# Lecture Notes: Designing a Helical Binder for a Bacterial DNA Primase

F51 is the residue to look at first. It is a large aromatic side chain on a strand of the target, in a stretch that is otherwise strongly basic: K49, K52, R53 and R54 all lie close to it in sequence. A binder here has to cover a greasy ring and answer several positive charges at once.

The target is DNA primase from Trueperella, the enzyme that lays down the short RNA primers DNA replication needs; the sequence used may be one domain of it. The binder is a 71-residue minibinder whose two helices, joined by a loop, face the site. Every pose, and every verdict on binding, comes from a structure prediction model's judgement of the interface, and nothing here is measured.

Target sequence: MRTCGHCGINIEGKRANARYCSTSCRVMGNRRPPPPRAMTRQDRWVLWKPFKRRGGWSKLPIQPDGTPASSTDPGTWVAFAQVRGELRKGFVLGGGIGCIDLDECITDGVIAPWAQEVIDEHVASAVWIEVSPSGTGVHIFTPMGPGSGRVIRDGERKIEIYPPDSGRFICVTGLPLKY

Starting binder sequence: DKIKKLKAMEDEFKDYLEIIGYLKETIEAYKKDGWLKEAEEYEKIHKEFKKFVAEFEKKLEKFRKEVEKEQ

Here is the predicted structure of the unmutated complex.
């Protein structure tokens, strides 16, 4: 699945070399601020490519030269400068930073109340809060202790908690969430 | 323990083999839809991933022999 580099909508119907759904999104995406220094100072960056898997899409981590990357092999991670201009980047969780992933919580620009509560709980301590690649979720990058991840799927809530150094990378869109 | 690690590596290897197939399907889908530059990019990624899996298989075989010697 290909998504607009600014607003995150599906652009599979656009020309093969398109990175944005519109000229407006291209201009905004090209001027997008980097994530905070707490993340960009760490050499924990990868790129990724989507691929089809069992009727859905998954993400294959790669290095800038196209060779495989691994979220458990630091030798395959690069400095932020090497991914700065790329559409599909990822941050390998660690260096004290984990992620709270709120799935399917934004509809027509409106954040679901359950998700707003989680955001409000973390806004004071979060490093970075952004819109996910699909445009319908939220990534909260925040200081976090070690531990097991959690998955909460009850009623309408879809929350996944990924601690640092859990062997996972999280897509970084650079689309700050207004909350 | 080494027996648990061996099982984990064998499970990872099975997943890697599935990913090779999924990458081929992704390439074929891009070709059918006329996304020829994307298909070419994924062909290169597919080739590099197959090299990675081949190296992983060598590591797995070496580790399996080590575990078997200790049994």
């Amino acid at each position: 699945m290909r998504t607009c580099g600014h607003c995150g909508i599906n652009i599979e119907g656009k020309r093969a070399n398109a990175r944005y759904c519109s000229t407006s999104c291209r201009v905004m995406g090209n001027r997008r601020p980097p994530p905070p220094r707490a993340m960009t100072r760490q050499d924990r960056w990868v790129l990724w490519k989507p691929f089809k898997r069992r009727g859905g899409w998954s993400k294959l981590p790669i290095q800038p030269d196209g060779t495989p990357a691994s979220s458990t092999d630091p030798g395959t991670w690069v400095a932020f400068a090497q991914v700065r201009g790329e559409l599909r980047k990822g941050f390998v969780l660690g260096g004290g930073i984990g992620c709270i992933d709120l799935d399917e919580c934004i509809t027509d620009g409106v954040i679901a109340p359950w998700a707003q509560e989680v955001i409000d709980e973390h806004v004071a301590s979060a490093v970075w809060i952004e819109v996910s690649p699909s445009g319908t979720g939220v990534h909260i990058f925040t200081p976090m202790g070690p531990g097991s991840g959690r998955v909460i799927r009850d009623g309408e809530r879809k929350i996944e908690i990924y601690p640092p150094d859990s062997g996972r990378f999280i897509c970084v869109t650079g689309l700050p969430l207004k909350y | 323990d080494k027996i648990k690690k061996l099982k984990a590596m064998e499970d990872e290897f099975k997943d890697y083999l599935e990913i090779i197939g999924y990458l081929k399907e992704t390439i074929e889908a891009y070709k059918k839809d006329g996304w020829l530059k994307e298909a070419e990019e994924y062909e290169k990624i597919h080739k590099e991933f197959k090299k990675f899996v081949a190296e992983f298989e060598k590591k797995l075989e070496k580790f399996r022999k080590e575990v078997e010697k200790e049994q």

In the starting pose, helix 1 of the binder covers F51 with I19, Y22, L23 and T26, while D15 and E18 form salt bridges with the target's arginines. Helix 2 brings E41 and Y42 to K49, and F49 and F52 to P68. Each mutant below is compared with the running best, which at first is this starting design.

## 1. T26I

If T26I is engineered into this binder, the target is predicted to find it a much looser partner. The running best stays as it is.

T26 sits on helix 1, where it packs against the target's F51 and its side chain hydrogen-bonds to the backbone of K52. Isoleucine can still offer grease to F51, but its side chain cannot hydrogen-bond. That lost bond is a likely reason for the drop, though the model no longer places the mutant with confidence, so there are no new contacts to check.

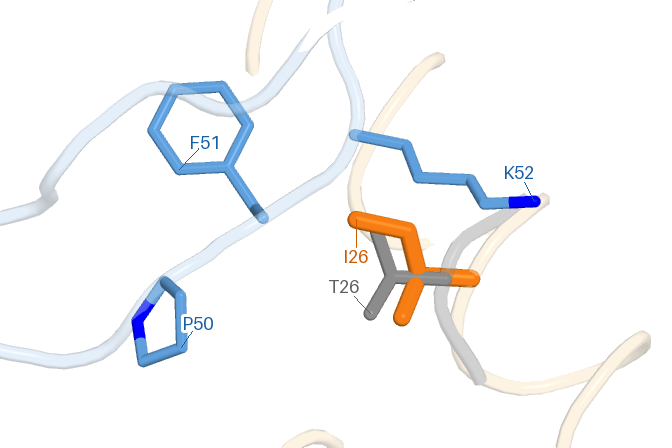
T26I on the binder, laid onto the earlier design's pose, with the old side chain in gray, the new one in orange and the target's P50, F51 and K52 in blue. The close-ups each come from a single predicted structure, whose polar contacts are dashed; the discussion ignores those that don't recur across predictions.

## 2. E38H, E41Y and E48V

Computed E38H, E41Y and E48V vs. the running best; outcome strongly negative for predicted binding. None of the three is kept.

All three replacements remove an acid from helix 2. E41 forms a salt bridge with the target's K49, E38 packs against A16, and E48 only grazes the stretch from G66 to P68. Losing negative charge beside a basic target plausibly hurts, with E41 having the clearest partner. Still, the mutant has no reliable pose, and this trial alone cannot divide the blame.

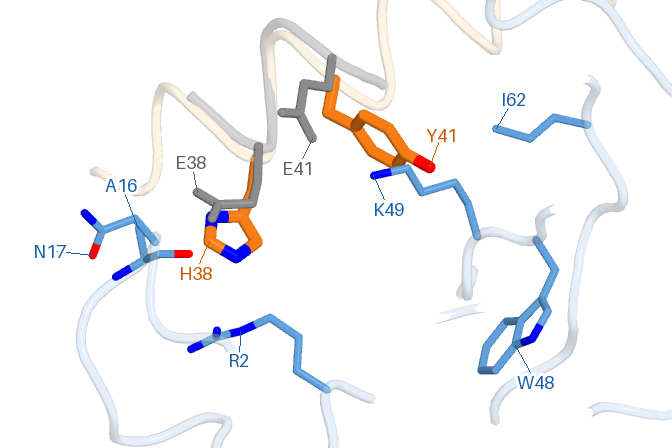
E38H and E41Y, laid onto the earlier design's pose, near the target's R2, A16, N17, W48, K49 and I62.

## 3. T26V, Y42F and F52Y

Introduce T26V, Y42F and F52Y together and what you get is a large predicted decline in binding. The running best does not change.

T26 returns, this time as valine, which like isoleucine has no side-chain hydrogen bond to give K52. Y42, on helix 2, packs on K49 and P50 and hydrogen-bonds to the backbone of P50; phenylalanine keeps the ring but loses that bond. F52 packs on P68, and tyrosine adds a polar group there. Two lost hydrogen bonds make a reasonable suspicion, but the model settles on no trustworthy pose and the three effects stay entangled.

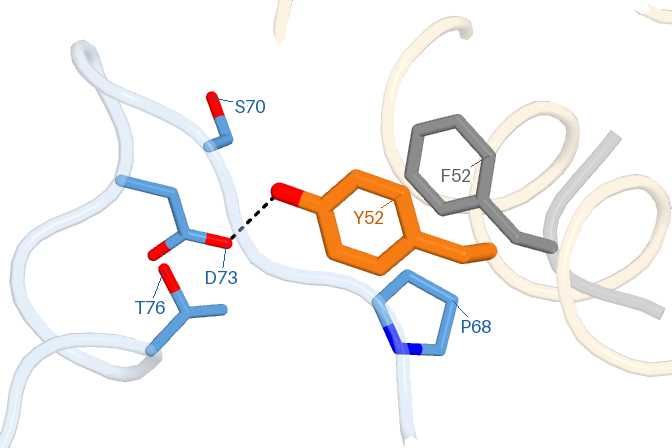
F52Y on helix 2 of the binder, with the target's P68, S70, D73 and T76.

## 4. Y22M, I45V and E48K

Y22M, I45V and E48K together render the binder far less potent, by prediction, at binding the target. All three are set aside.

Y22 is a broad contact on helix 1, lying against F51, K52, R53 and R54. Methionine is greasy but has no aromatic ring. I45 packs on K49 from helix 2, and valine is slightly smaller. E48K swaps a negative charge for a positive one on a binder that faces many lysines and arginines. Any of these could contribute; with the pose uncertain, the trial does not say which one matters.

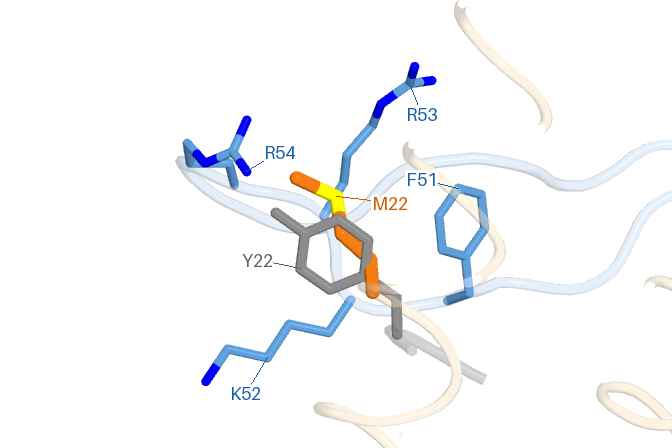
Y22M on helix 1 of the binder, facing the target's F51, K52, R53 and R54.

## 5. Y42E

Once the Y42E variant is adopted, the binder is predicted to bind the target much more loosely. The running best keeps its tyrosine.

This replacement stands alone, so the result belongs to position 42. Tyrosine packs on K49 and P50 and hydrogen-bonds to the backbone of P50. Glutamate has a charge that might seem welcome beside K49, but it has no aromatic ring to lay against the lysine and the proline. The lost ring is the likelier cost, although the mutant's own contacts cannot be read with confidence.

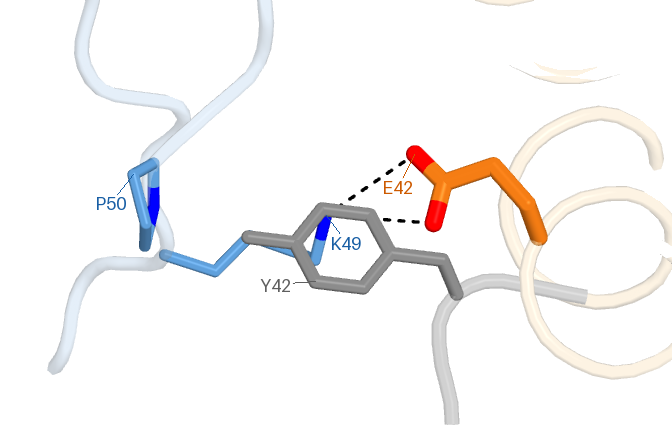
Y42E on helix 2 of the binder, beside the target's K49 and P50.

## 6. L23Y

If L23Y is engineered into this binder, the target is expected to find it a far looser partner. L23 remains in the running best.

L23 sits on helix 1 and packs on two greasy target residues, F51 and L60. Tyrosine is bulkier and carries a polar hydroxyl. Either the extra size or the polarity may be unwelcome in this nonpolar spot, and a single result cannot separate them. The prediction gives no dependable pose for the mutant.

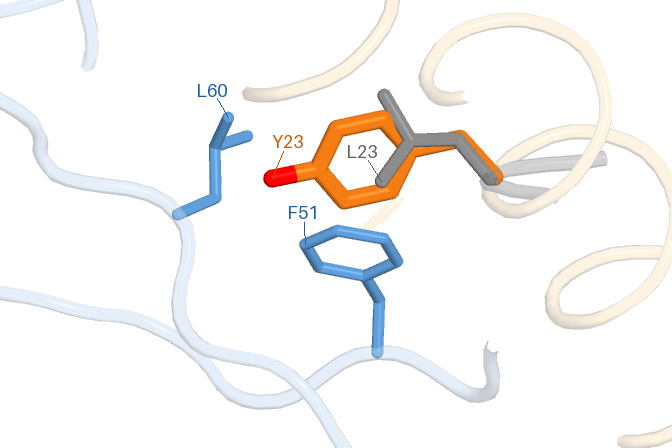
L23Y, laid onto the earlier design's pose, with the target's F51 and L60.

## 7. D15W, Y22E and Y30V

Computed D15W, Y22E and Y30V vs. the running best; outcome negative for predicted binding, by a plain margin. The running best stands.

This mutant does have contacts to read. W15 gives up the salt bridge of D15 with R53 and packs on P61 instead. E22 gains a salt bridge with R53 and still touches F51, but no longer covers K52 or R54. V30 finds no steady partner, where Y30 had only brushed W57. Elsewhere, E18 loses its salt bridge with R53, E41 loses its own with K49, and W35 leaves A16. One new charge pair seems not to repay those losses, though the three replacements cannot be separated.

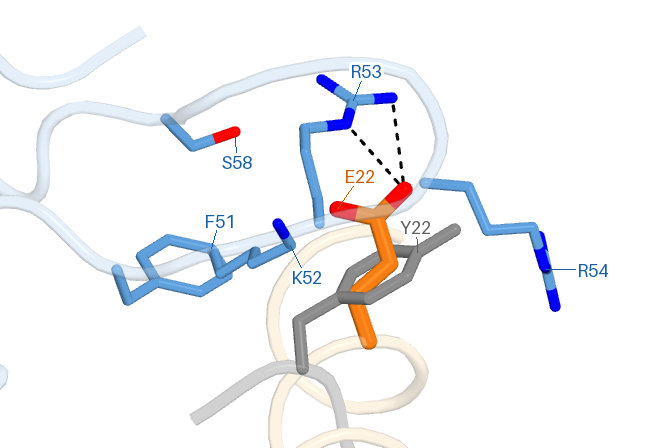
Y22E on helix 1 of the binder, with the target's F51, K52, R53, R54 and S58.

## 8. D15T, Y30H and E38Q

Introduce D15T, Y30H and E38Q and what you get is a large decline in predicted binding. Nothing is carried forward.

Two of the three replacements remove a negative charge. D15 pairs with R53 in the running best, and threonine cannot form that salt bridge. E38 packs on A16, and glutamine is similar in size but neutral. Y30 barely reaches W57. The loss of D15's charge is the easiest to connect to a contact, but the pose is unreliable and the trial isolates nothing.

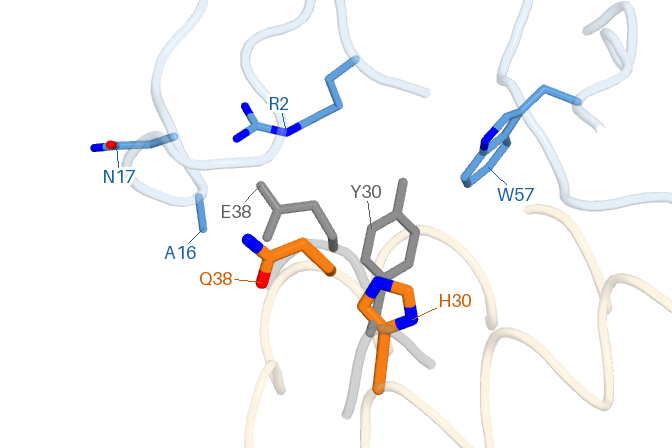
Y30H and E38Q, laid onto the earlier design's pose, with the target's R2, A16, N17 and W57.

## 9. E41Y

E41Y renders the binder far less potent, by prediction, at binding the target. E41 stays in the running best.

This replacement also appears in trial 2, and here it is alone: it is enough to cause a large predicted loss without help. E41 forms a salt bridge with K49, and tyrosine has no negative charge to offer the lysine. That is a sensible reading, held loosely because the mutant's pose is not resolved.

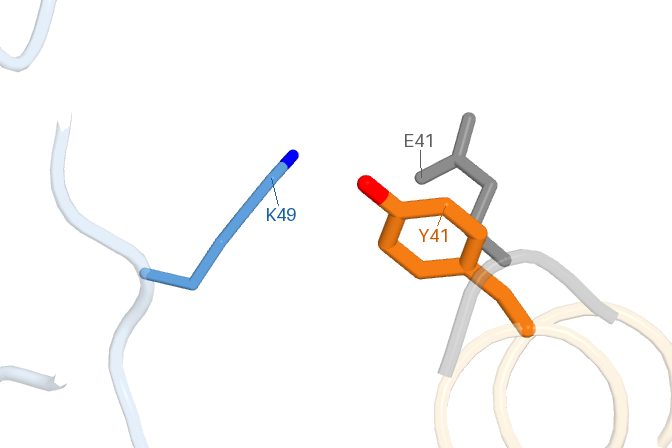
E41Y on helix 2 of the binder, next to the target's K49.

## 10. W35T

Once the W35T variant is adopted, the binder is predicted to bind the target about as before. With no gain to bank, the running best keeps W35.

W35 lies in the loop between the helices and packs on the target's K14, R15 and A16. Threonine is much smaller and makes no steady contact at all. Losing a whole tryptophan's worth of packing at so little predicted cost suggests that these loop contacts add little to the interface.

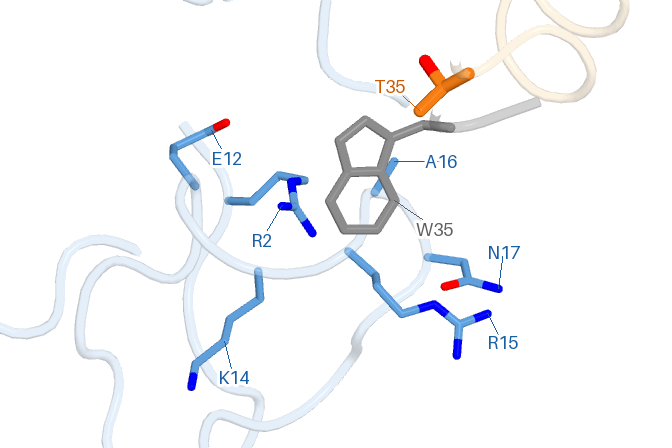
W35T in the binder's loop, near the target's R2, E12, K14, R15, A16 and N17.

## 11. Y22F, Y42K and E48L

If Y22F, Y42K and E48L are engineered into this binder, the target is predicted to find it a much looser partner. The running best is unchanged.

Y22F is a gentle replacement, keeping the ring and dropping only the hydroxyl. Y42K is harsher: it removes an aromatic side chain and puts a positive charge where the tyrosine packs on K49. Like charges repel, so Y42K is a fair suspect, in keeping with the loss from Y42E alone. E48L changes a residue with only faint contacts. The model offers no firm pose, so the suspicion stays unproven.

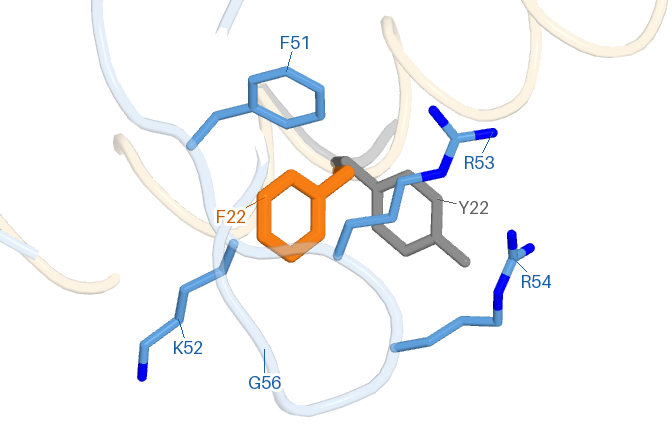
Y22F, laid onto the earlier design's pose, with the target's F51, K52, R53, R54 and G56.

## 12. A8N, L23F and I45F

Computed A8N, L23F and I45F vs. the running best; outcome strongly positive for predicted binding. All three replacements are carried forward in a new running best.

N8, near the start of helix 1, replaces an alanine with no steady contact; it hydrogen-bonds to the backbone of D165 and packs on G167. F45 reaches beyond K49 to I62 and P68. F23 keeps F51 but gives up L60. K4, itself unchanged, now forms a salt bridge with D165 and hydrogen-bonds to the backbone of G147. There are losses too: E41 no longer pairs with K49, E38 leaves A16 and F49 leaves L60. The wider contact at both helices plausibly outweighs them, but no variant shows which replacement does the work.

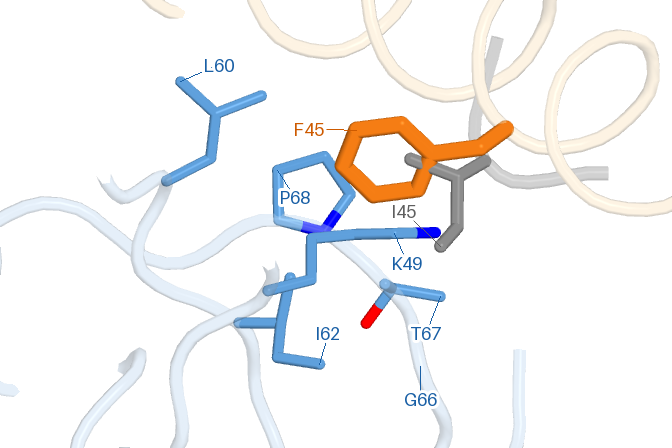
I45F on helix 2 of the binder, with the target's K49, L60, I62, G66, T67 and P68.

## 13. K4I, Y42E and F52W

Introduce K4I, Y42E and F52W and what you get is a large decline in predicted binding. The running best from trial 12 stands.

I4 has no charge for D165 and loses every steady contact K4 had. E42 forms a salt bridge with K49 but gives up the hydrogen bond to the backbone of P50. W52 packs on P68, A69 and S70, just as F52 does. F45 and F49 both gain L60, while I19 loses it and Y22 loses F51. The missing charge pair at K4 is a likely part of the cost, and Y42E is harmful alone in the earlier design, but their shares here are unknown.

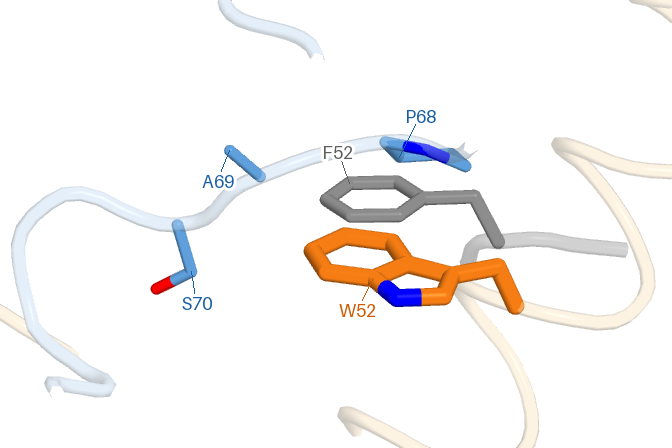
F52W on helix 2 of the binder, with the target's P68, A69 and S70.

## 14. I19T

I19T renders the binder more potent, by prediction, at binding the target. The gain is plain, and I19T joins the running best.

I19 packs on F51 and L60 from helix 1. Threonine, though smaller and more polar, keeps both contacts and adds a hydrogen bond to R53. E18 also gains a salt bridge with R54. Because this replacement is made alone, the benefit belongs to it, and the likely reason is that threonine satisfies the greasy and the basic neighbors together.

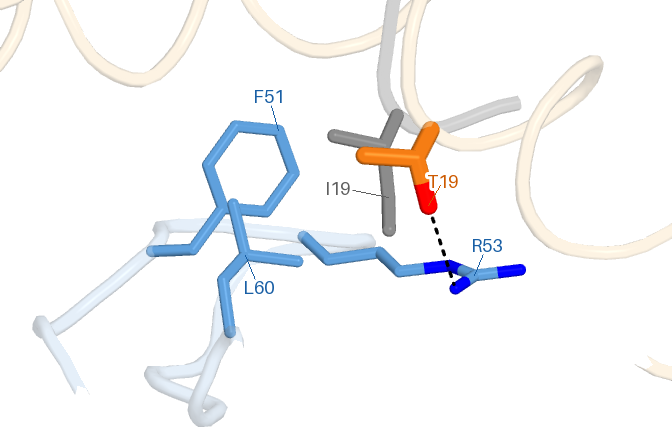
I19T on helix 1 of the binder, with the target's F51, R53 and L60.

## 15. W35R

Once the W35R variant is adopted, the binder is predicted to bind the target about as before. The running best keeps W35.

In the current pose W35 packs on the target's E12. R35 instead lies close to R2, a pairing of like charges that should not help. Meanwhile the binder's E25 packs on R53 and hydrogen-bonds to the backbone of R54. These small changes may cancel out, and the loop again looks tolerant.

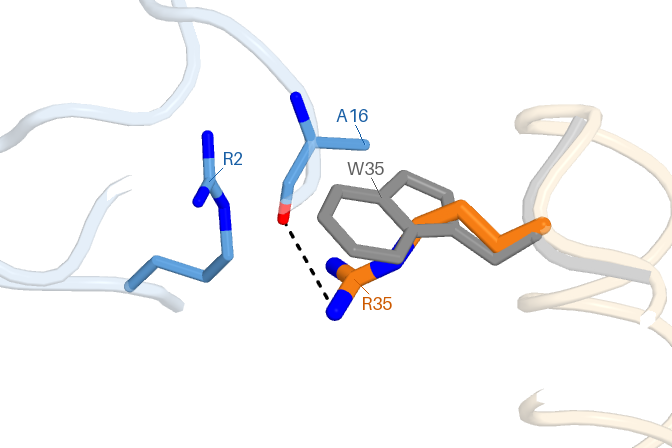
W35R in the binder's loop, with the old binder laid onto the new pose, near the target's R2 and A16.

## The final design

The overall best is the mutant from trial 14, which carries A8N, I19T, L23F and I45F. It is predicted to bind far better than the starting design.

Final binder sequence: DKIKKLKNMEDEFKDYLETIGYFKETIEAYKKDGWLKEAEEYEKFHKEFKKFVAEFEKKLEKFRKEVEKEQ

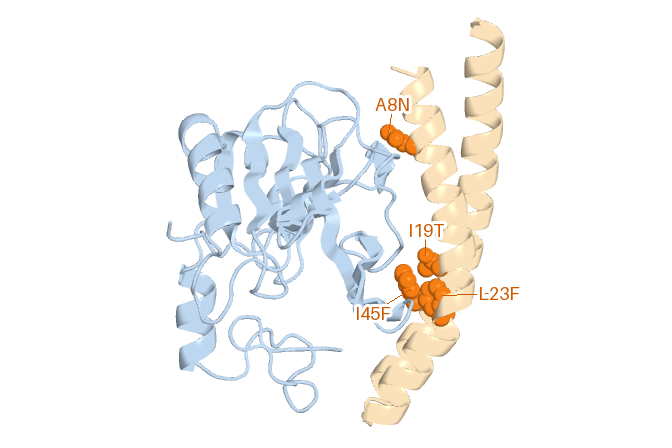
The whole final complex, with the target in pale blue, the binder in pale orange and the side chains that differ from the start as orange spheres.

## What this target wants from a binder

The predictions favor a helix 1 that treats F51 and its basic neighbors as one surface. Position 26 wants threonine: isoleucine fails alone, and valine fails in company. Position 19 also does well with threonine, which touches F51 and L60 and reaches R53. Position 23 should stay nonpolar, since tyrosine alone is costly; phenylalanine is accepted within a winning trio. Tyrosine at 22 is the safe choice, as every mutant that changes it does worse, though never alone.

Acids suit the positions facing lysine and arginine. D15 and E18 pair with the arginines in the final pose, and changes at D15 appear only in losing combinations. E41 is worth keeping, yet its salt bridge with K49 is absent from the improved pose of trial 12, so that contact cannot be the whole story. At the far end of helix 1, K4 and N8 reach D165, a useful partner for a positive or polar side chain.

On helix 2, position 42 wants tyrosine, because a salt bridge with K49 does not rescue glutamate. Phenylalanine at 45 gives broad greasy contact with I62 and P68, though its own share of the gain is untested. Loop position 35 is forgiving, so design effort is better spent elsewhere. What to avoid is trading away a ring, a hydrogen bond or a well-placed charge for a single new contact.